The starting design is a nanobody (VHH) of 126 residues, modelled against a DUF4926 domain-containing protein from Arthrobacter.

Target sequence: MSPVTHRITVGDLVRVARPTVIEGTDYTDRRGTVMRERFDVRGFTLFVTFPEAGLASDWFHPDELER

Starting design: QVQLVESGGALVQPGGSLRLSCAASGFVSSIDATRWYRQAPGKEREWVAAIFFDIDFITYEDSVKGRFTISRDDARNTVYLQMNSLKPEDTAVYYCAAFDRGALLLRRLGLESAHWGQGTQVTVSS

Folding the sequences together gives this model.
């Protein structure tokens, strides 16, 4: 079993755990894969790709995601 | 401020090819991604292809994958959409949209944070 504390990282399967509508598409509860991570002026962000057609890949803040 | 101009739309026969251009000017250094969208008469706007500059990531909507190719010329601040094997269902007004770095939260709050072009008409008909 994994240690108690883990951060989301590249390769993780994640769920969009916050109400999230992007450009009229509801991403809430959709599942995707973390493909990249980036630390910038807005903090640590994760690039997520989705297998479902119609869902564009985008950057997410970790607190919007759950493993 | 960022200005975008699409060009290259035309009338073509099925099976034909077109290359669309999205030329950006103004304060372009803040742009993190460019996406192509299209809207056919009576339909909702849909995304087609996207390029994320910092990570060199390119992605396509399933119906155009293998037929359309997005590319860029950084020296001219221009993104291209090469469209091959065109079908009547590709008929639409094509738009490019540019997204500033960090715009993620603004988009999630329902605010329009993208810079949009005026659109260019693509018609595929025999």
């Amino acid at each position: 079993m994994s240690p108690v504390t883990h951060r989301i990282t590249v390769g993780d399967l994640v769920r969009v755990a916050r109400p999230t509508v992007i450009e009229g598409t509801d991403y809430t509860d959709r599942r995707g894969t973390v493909m990249r991570e980036r630390f910038d002026v807005r903090g640590f962000t994760l690039f997520v790709t989705f297998p479902e057609a119609g869902l564009a890949s985008d950057w997410f803040h970790p607190d919007e995601l759950e493993r | 401020q960022v200005q975008l101009v699409e060009s290259g739309g035309a009338l073509v026969q099925p099976g034909g090819s077109l290359r669309l251009s999205c030329a950006a000017s103004g304060f372009v250094s803040s742009i993190d991604a460019t996406r192509w969208y299209r809207q056919a008469p009576g339909k909702e706007r849909e995304w087609v292809a996207a390029i994320f500059f910092d990570i060199d990531f390119i992605t396509y909507e399933d119906s155009v994958k293998g037929r359309f190719t997005i590319s860029r010329d950084d020296a001219r601040n221009t993104v291209y959409l090469q469209m091959n094997s065109l079908k009547p269902e590709d008929t639409a007004v094509y738009y490019c949209a540019a997204f500033d770095r960090g715009a993620l939260l603004l988009r999630r709050l329902g605010l329009e944070s993208a810079h949009w072009g005026q659109g260019t008409q693509v018609t595929v008909s025999s």

Every structure here is a model, and every statement about binding is a prediction drawn from the modelled interface, with nothing measured. Residues are numbered sequentially along each chain, without an antibody numbering scheme.

The binder's CDR2 loop lays Phe52, Ile55 and Phe57 over target strands bearing the aromatic Phe47 and Trp59. Charge pairs surround this patch: binder Asp32 and Asp54 meet target Arg38, binder Arg35 meets target Glu23 and Asp58, and in CDR3, Arg107 and Arg108 reach target Asp58 and Glu64 respectively. Each trial makes mutations in the binder and is compared with the parent sequence, meaning the best design so far.

Q: What does Arg101→Pro do in CDR3?

A: Computed binding goes down. Arg101 lies against target Arg38 and Asp40, so replacing it removes a close pairing of positive charges, but also the contact itself. Proline may constrain the loop too, though the variant cannot be placed reliably enough to tell.

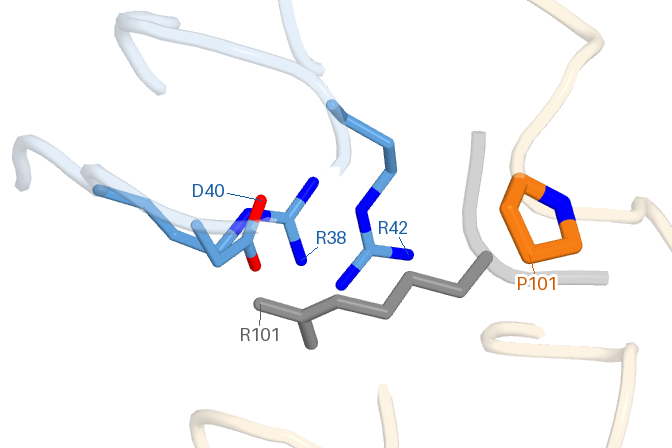
Arg101→Pro near target Arg38, Asp40 and Arg42, with the old side chain gray, the new one orange and target residues blue. Each close-up shows one of several predicted models, with close polar atoms joined by dashes; some don't hold up in repeat predictions, and the text doesn't count them.

Q: How does Phe52→Ile fare together with Arg107→Ser?

A: The pair brings a predicted loss. Phe52 covers target Phe47, Ser57, Asp58 and Trp59, while Arg107 touches target Ile22 and pairs with Asp58. Serine lacks that reach and charge, and isoleucine has no flat ring. Either could matter, and the variant's position is uncertain.

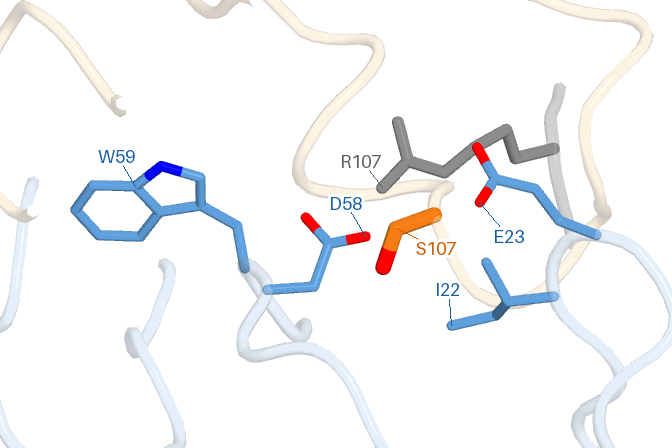
Arg107→Ser, overlaid on the parent's pose, with target Ile22, Glu23, Asp58 and Trp59.

Q: What about Phe52→Trp with Arg108→Ile?

A: Computed binding falls, and no dependable arrangement emerges. Arg108 rests against target Thr20 and forms a salt bridge with Glu64, which isoleucine cannot make. Tryptophan may also crowd the space Phe52 occupies, but the effects cannot be separated.

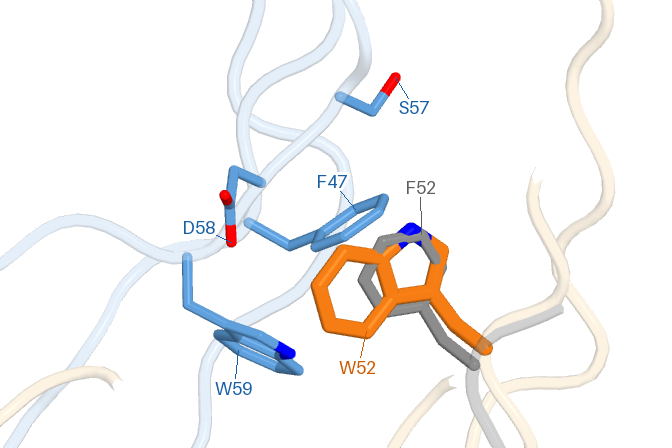
Phe52→Trp beside target Phe47, Ser57, Asp58 and Trp59.

Q: What follows from Phe52→Met and Gly102→Ser?

A: A predicted loss follows. Methionine replaces the ring on the target's aromatic patch with a flexible chain, and serine adds a side chain where CDR3's Gly102 only grazes target Arg42. The new contacts are too uncertain to explain the result.

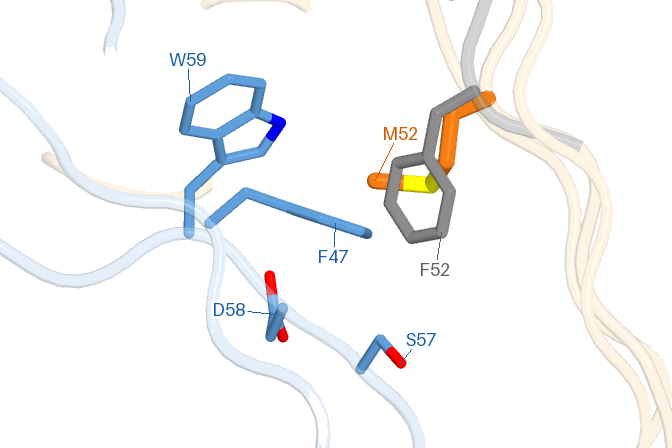
Phe52→Met with target Phe47, Ser57, Asp58 and Trp59.

Q: What happens with Phe52→Asp alone?

A: Computed binding goes down, so the starting design remains the parent sequence. The variant has no clear placement. In this setting, trading a broadly contacting ring for a negative charge near target Asp58 plausibly costs more than it returns.

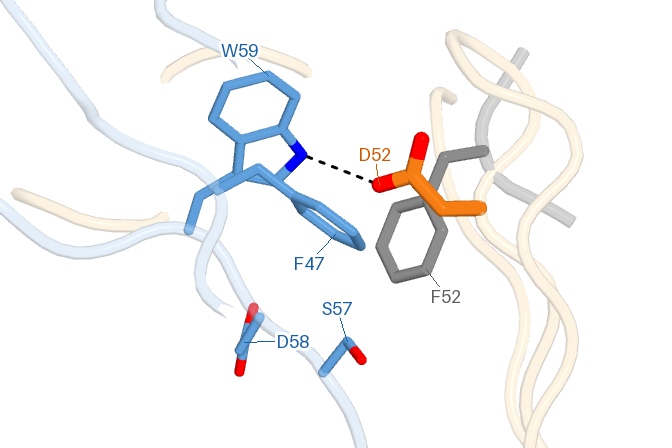
Phe52→Asp among target Phe47, Ser57, Asp58 and Trp59.

Q: How do Gly102→Tyr and Leu105→Tyr, both in CDR3, affect the design?

A: Computed binding goes up, and both enter the parent sequence. Tyr102 lies against target Arg42, which glycine hardly reached. Position 105 gives up its own contact with that arginine and just brushes target His61, while binder Arg107 loses its salt bridge to target Asp58. An aromatic face suits arginine's flat charged group, a possible source of the gain, although neither mutation is tested alone.

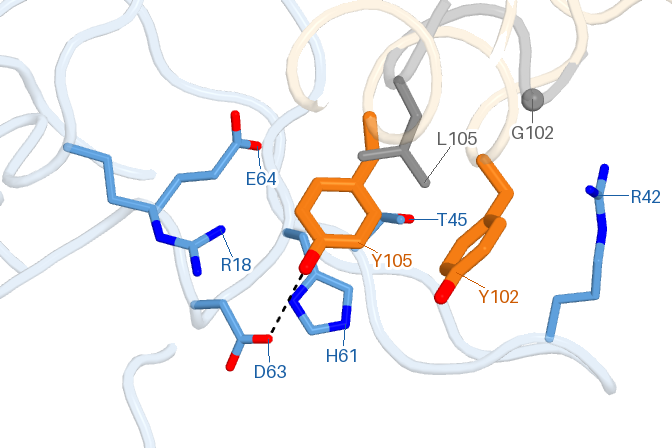
Gly102→Tyr and Leu105→Tyr with target residues including Arg42, Thr45 and His61.

Q: What comes of Arg35→Tyr in CDR1 plus Asp54→Arg in CDR2?

A: The predicted loss is large. In the parent sequence, Arg35 pairs with target Asp58 and Asp54 with target Arg38. Tyrosine removes one attraction and arginine could turn the other into repulsion, which may be why the variant finds no convincing fit.

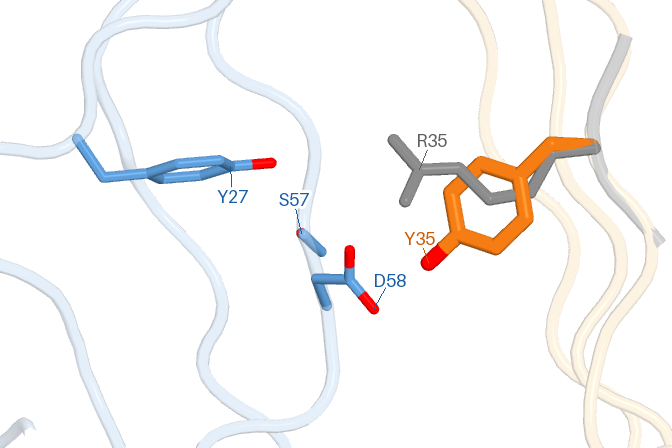
Arg35→Tyr, overlaid on the parent's pose, near target Tyr27, Ser57 and Asp58.

Q: And Phe52→Leu combined with Arg101→Glu?

A: Computed binding drops sharply. Phe52 now touches only target Phe47, and Arg101 skims target Arg38 and Asp40. Such modest contacts do not explain so large a loss, and the variant's geometry is unresolved.

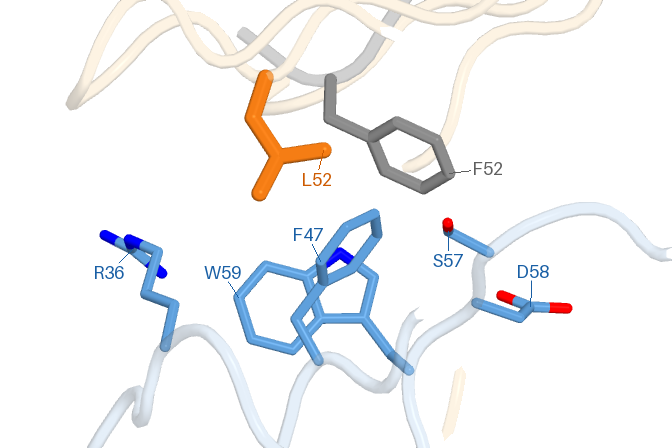
Phe52→Leu near target Arg36, Phe47 and Trp59.

Q: What does Phe52→Asp do in the current parent sequence?

A: It gives a large predicted gain and is carried forward. Where Phe52 leaned on target Phe47, Asp52 hydrogen-bonds to target Trp59, whose ring NH is a natural partner for a carboxylate. Elsewhere, binder Asp32 and Asp54 gain salt bridges to target Arg42, and binder Arg35 settles against target Ala56.

The same mutation was a loss in the starting design, which differs only at positions 102 and 105. The tyrosines there seem to shift the interface so that the phenylalanine contributes less and aspartate can find a partner. A mutation's result belongs to the sequence it is made in.

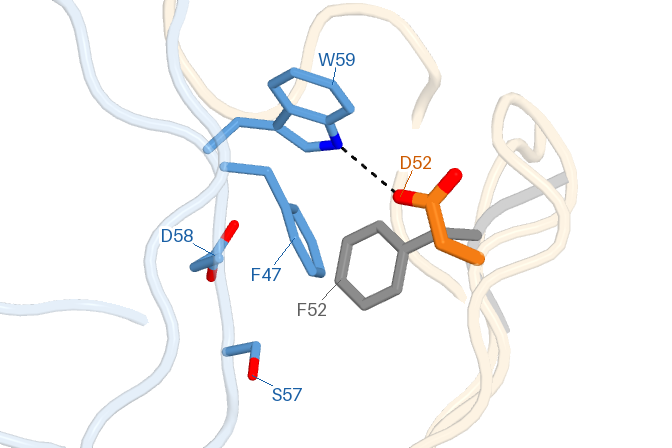
Phe52→Asp beside target Phe47, Ser57, Asp58 and Trp59.

Q: How does CDR2 respond to Phe57→Arg?

A: Computed binding goes far down, leaving no trustworthy placement. Phe57 spreads across target Met35, Arg36, Phe47 and Thr49. That largely uncharged surface probably suits a ring better than a positive side chain, especially with the target's Arg36 alongside.

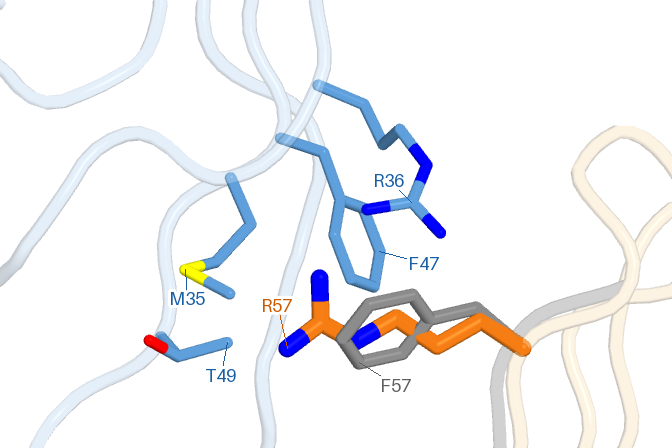
Phe57→Arg, overlaid on the parent's pose, with target Met35, Arg36, Phe47 and Thr49.

Q: What is the effect of Asp32→Gln with Arg107→His?

A: Together they cause a large predicted loss. Asp32 in CDR1 pairs with target Arg42. Arg107 now touches target Ile22, hydrogen-bonds to the backbone of Trp59 and pairs with Glu64. Mostly neutral replacements would be expected to forfeit both salt bridges, though the model cannot say where this variant sits.

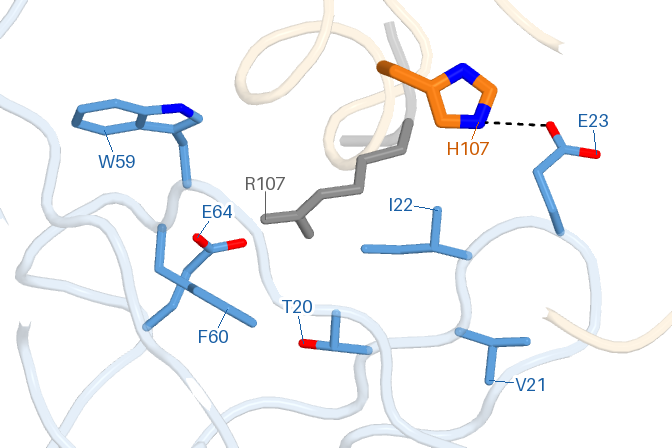
Arg107→His with target residues including Ile22, Trp59 and Glu64.

Q: Where do Asp32→Lys and Phe57→Pro lead?

A: They lead to a steep fall in computed binding and an ill-defined complex. Lysine would face target Arg42 with a like charge. Proline removes the ring lying across target Met35, Arg36, Phe47 and Thr49, and may distort the binder's backbone. Either could account for the fall.

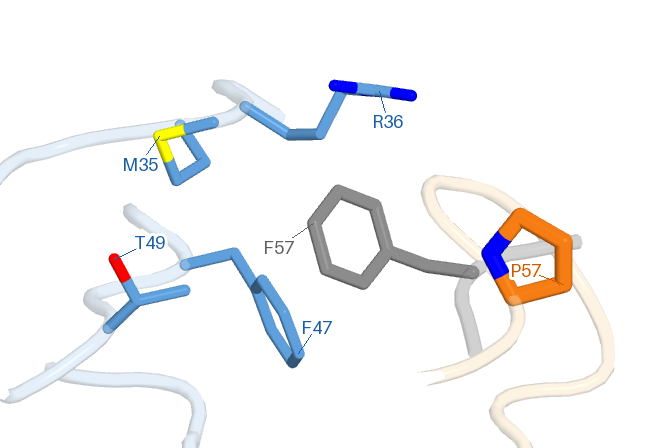
Phe57→Pro, overlaid on the parent's pose, near target Met35, Arg36, Phe47 and Thr49.

Q: What do Tyr102→Trp and Tyr105→Leu do?

A: They yield a predicted gain and make the new parent sequence. Trp102 keeps the contact with target Arg42 and extends to Val41. Tyr105 had come to lie against target Arg42 and hydrogen-bond to its backbone, whereas the restored Leu105 makes no lasting contact. The broader ring at 102 may outweigh that sacrifice, but the gain belongs to the pair.

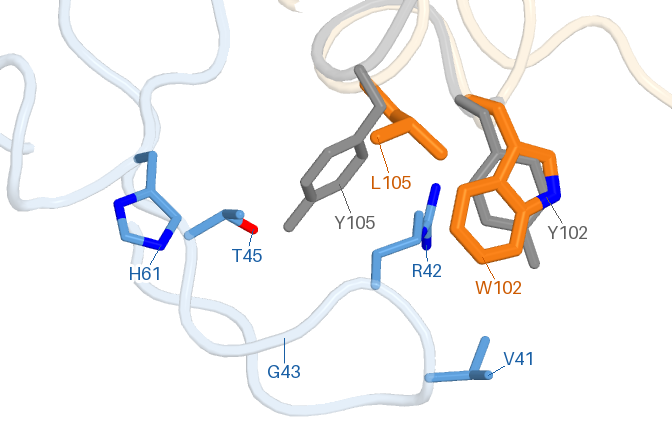
Tyr102→Trp and Tyr105→Leu near target Val41, Arg42, Thr45 and His61.

Q: How does Arg107→Lys compare with the parent sequence?

A: Computed binding goes down a long way. Lysine still touches target Ile22 but loses the hydrogen bond to Trp59's backbone and the salt bridge to Glu64. Binder Arg101 also trades a backbone hydrogen bond with target Arg42 for simple contact, and binder Arg108 no longer nestles against target Glu64. Charge alone seems insufficient here: arginine's forked tip can engage separate partners that lysine's single amino group struggles to span.

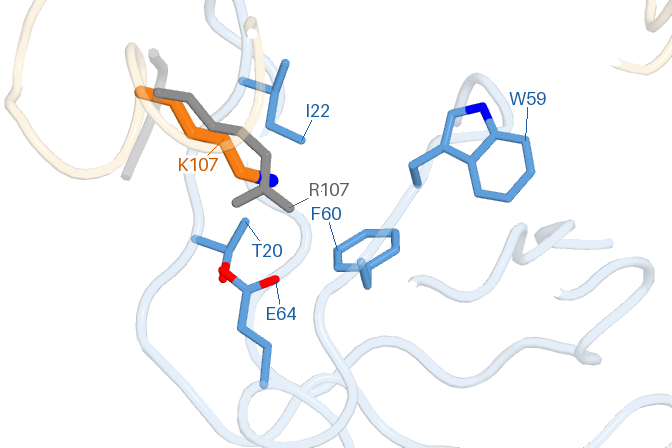
Arg107→Lys beside target Ile22, Trp59, Phe60 and Glu64.

Q: What if Asp54→Ile accompanies Arg107→Lys?

A: The result is a large predicted loss, with no settled pose. Asp54 bridges target Arg38 and Arg42, and isoleucine can pair with neither. Since the lysine is already costly alone, this trial cannot show how much Asp54 matters.

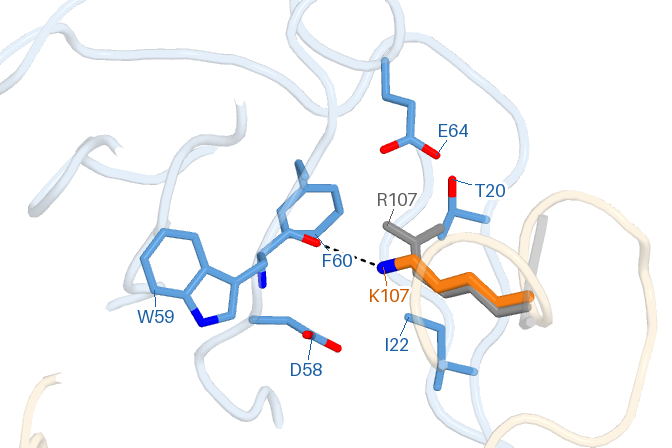
Arg107→Lys with target Ile22, Asp58, Trp59 and Glu64.

Q: How do Leu104→Ala and Arg108→Leu play out in CDR3?

A: Computed binding is much lower. Leu104 reaches target Thr45, Trp59, Phe60 and His61, of which alanine keeps only Phe60. Leu108 still touches target His61 and Glu64 and adds Arg18, but arginine's salt bridges to Asp63 and Glu64 are gone. Farther off, binder Arg35 and Ser113 lose hydrogen bonds to target Ser57 and Glu23, and binder Phe57 leaves target Arg36. Poorer filling and lost charge pairing may both contribute.

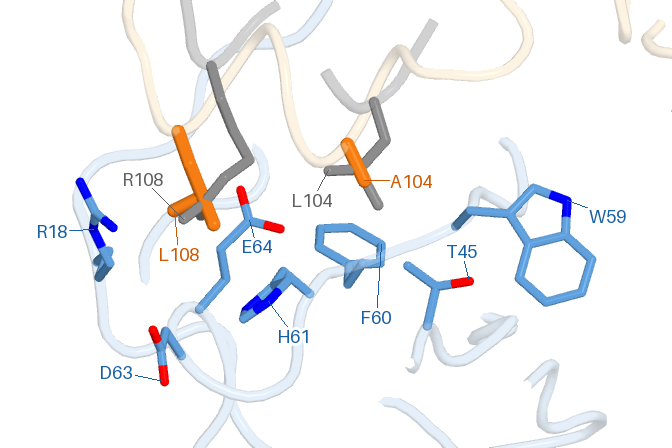
Leu104→Ala and Arg108→Leu among target Arg18, Phe60, His61, Asp63 and Glu64.

Q: What results from Ile55→Leu plus Arg107→Phe?

A: A heavy predicted loss results, and the binder's position becomes uncertain. Ile55 sits against target Arg36, Phe47 and Trp59, and leucine keeps its nonpolar character while changing its shape. Phenylalanine cannot make Arg107's polar bonds to target Trp59 and Glu64. That echoes the lysine trial, although leucine may add to the cost.

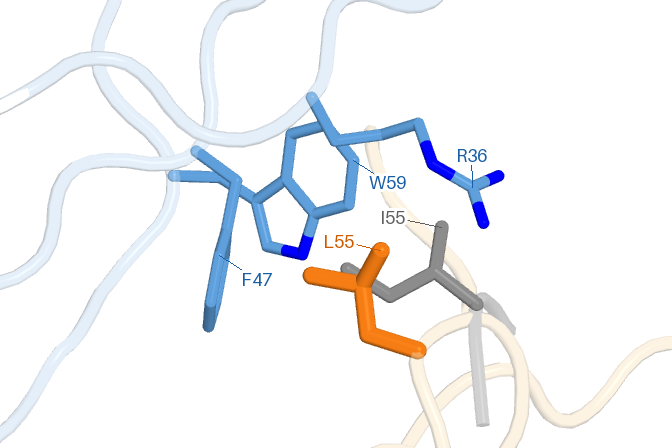
Ile55→Leu beside target Arg36, Phe47 and Trp59.

Q: What about Ile55→Glu by itself?

A: Computed binding falls steeply. Glutamate could in principle pair with target Arg36, but no reliable structure shows this. Isoleucine also covers target Phe47 and Trp59, and putting a charge against those rings from this position is probably expensive.

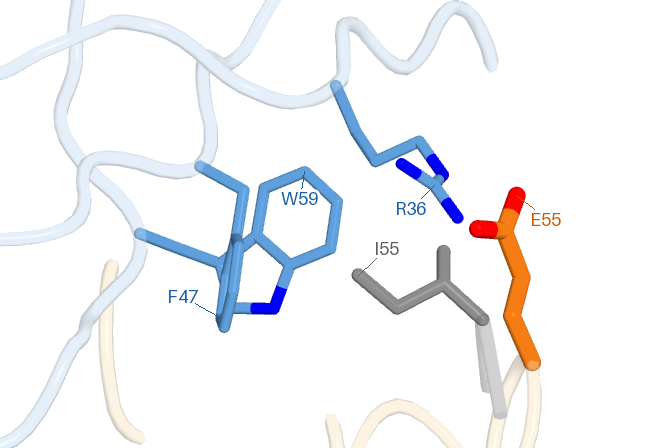
Ile55→Glu, overlaid on the parent's pose, with target Arg36, Phe47 and Trp59.

Q: What does Arg35→Lys do in CDR1?

A: Computed binding is about level, and the parent sequence keeps arginine. Lysine reproduces the contact with target Ala56, the hydrogen bond to Ser57's backbone and the salt bridge to Asp58. Unlike position 107, this site appears content with either long, positive side chain.

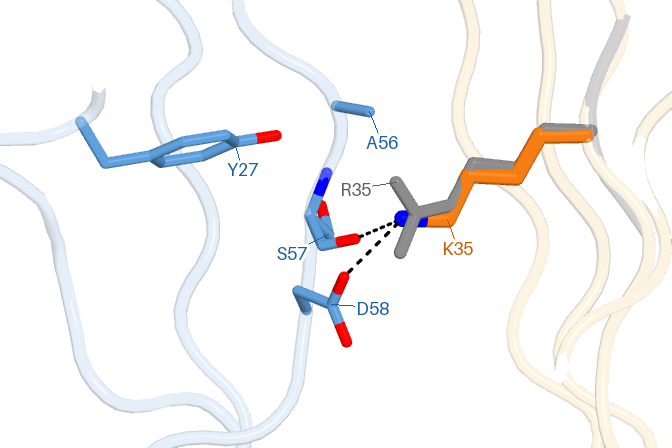
Arg35→Lys near target Tyr27, Ala56, Ser57 and Asp58.

The best design of the series differs from the start by Phe52→Asp and Gly102→Trp. It shows a large predicted gain over the start, with a confidently modelled interface.

Its sequence is: QVQLVESGGALVQPGGSLRLSCAASGFVSSIDATRWYRQAPGKEREWVAAIDFDIDFITYEDSVKGRFTISRDDARNTVYLQMNSLKPEDTAVYYCAAFDRWALLLRRLGLESAHWGQGTQVTVSS

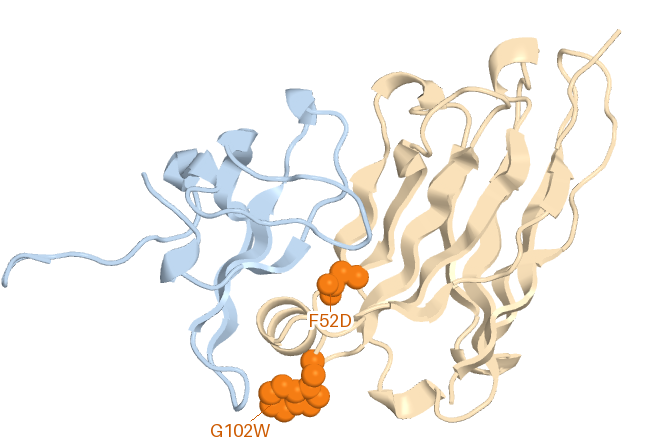
The whole final complex, with the target pale blue, the binder pale orange and side chains that differ from the start as orange spheres.

Against this target, the predictions favor a nonpolar centre bordered by matched charges. Binder Ile55 and Phe57 cover the surface around target Phe47, and binder Leu104 fills the space beside target Trp59 and Phe60. An aromatic residue at 102 lies against target Arg42, though its benefit is seen only alongside changes at 105. With those CDR3 changes made, aspartate is favored at 52, where it hydrogen-bonds to target Trp59.

Around that centre, the models favor acidic residues at binder 32 and 54 for the target's Arg38 and Arg42, and arginine or lysine at 35 for target Asp58. They prefer arginine specifically at 107, linking target Trp59's backbone and Glu64, and retain Arg108 for target Asp63 and Glu64. The evidence for 32, 54, 104 and 108 comes from paired mutations and is less direct. The changes to avoid are a charge at 55 or 57, removal or reversal of the bordering charge pairs, and even the mild-looking swap to lysine at 107.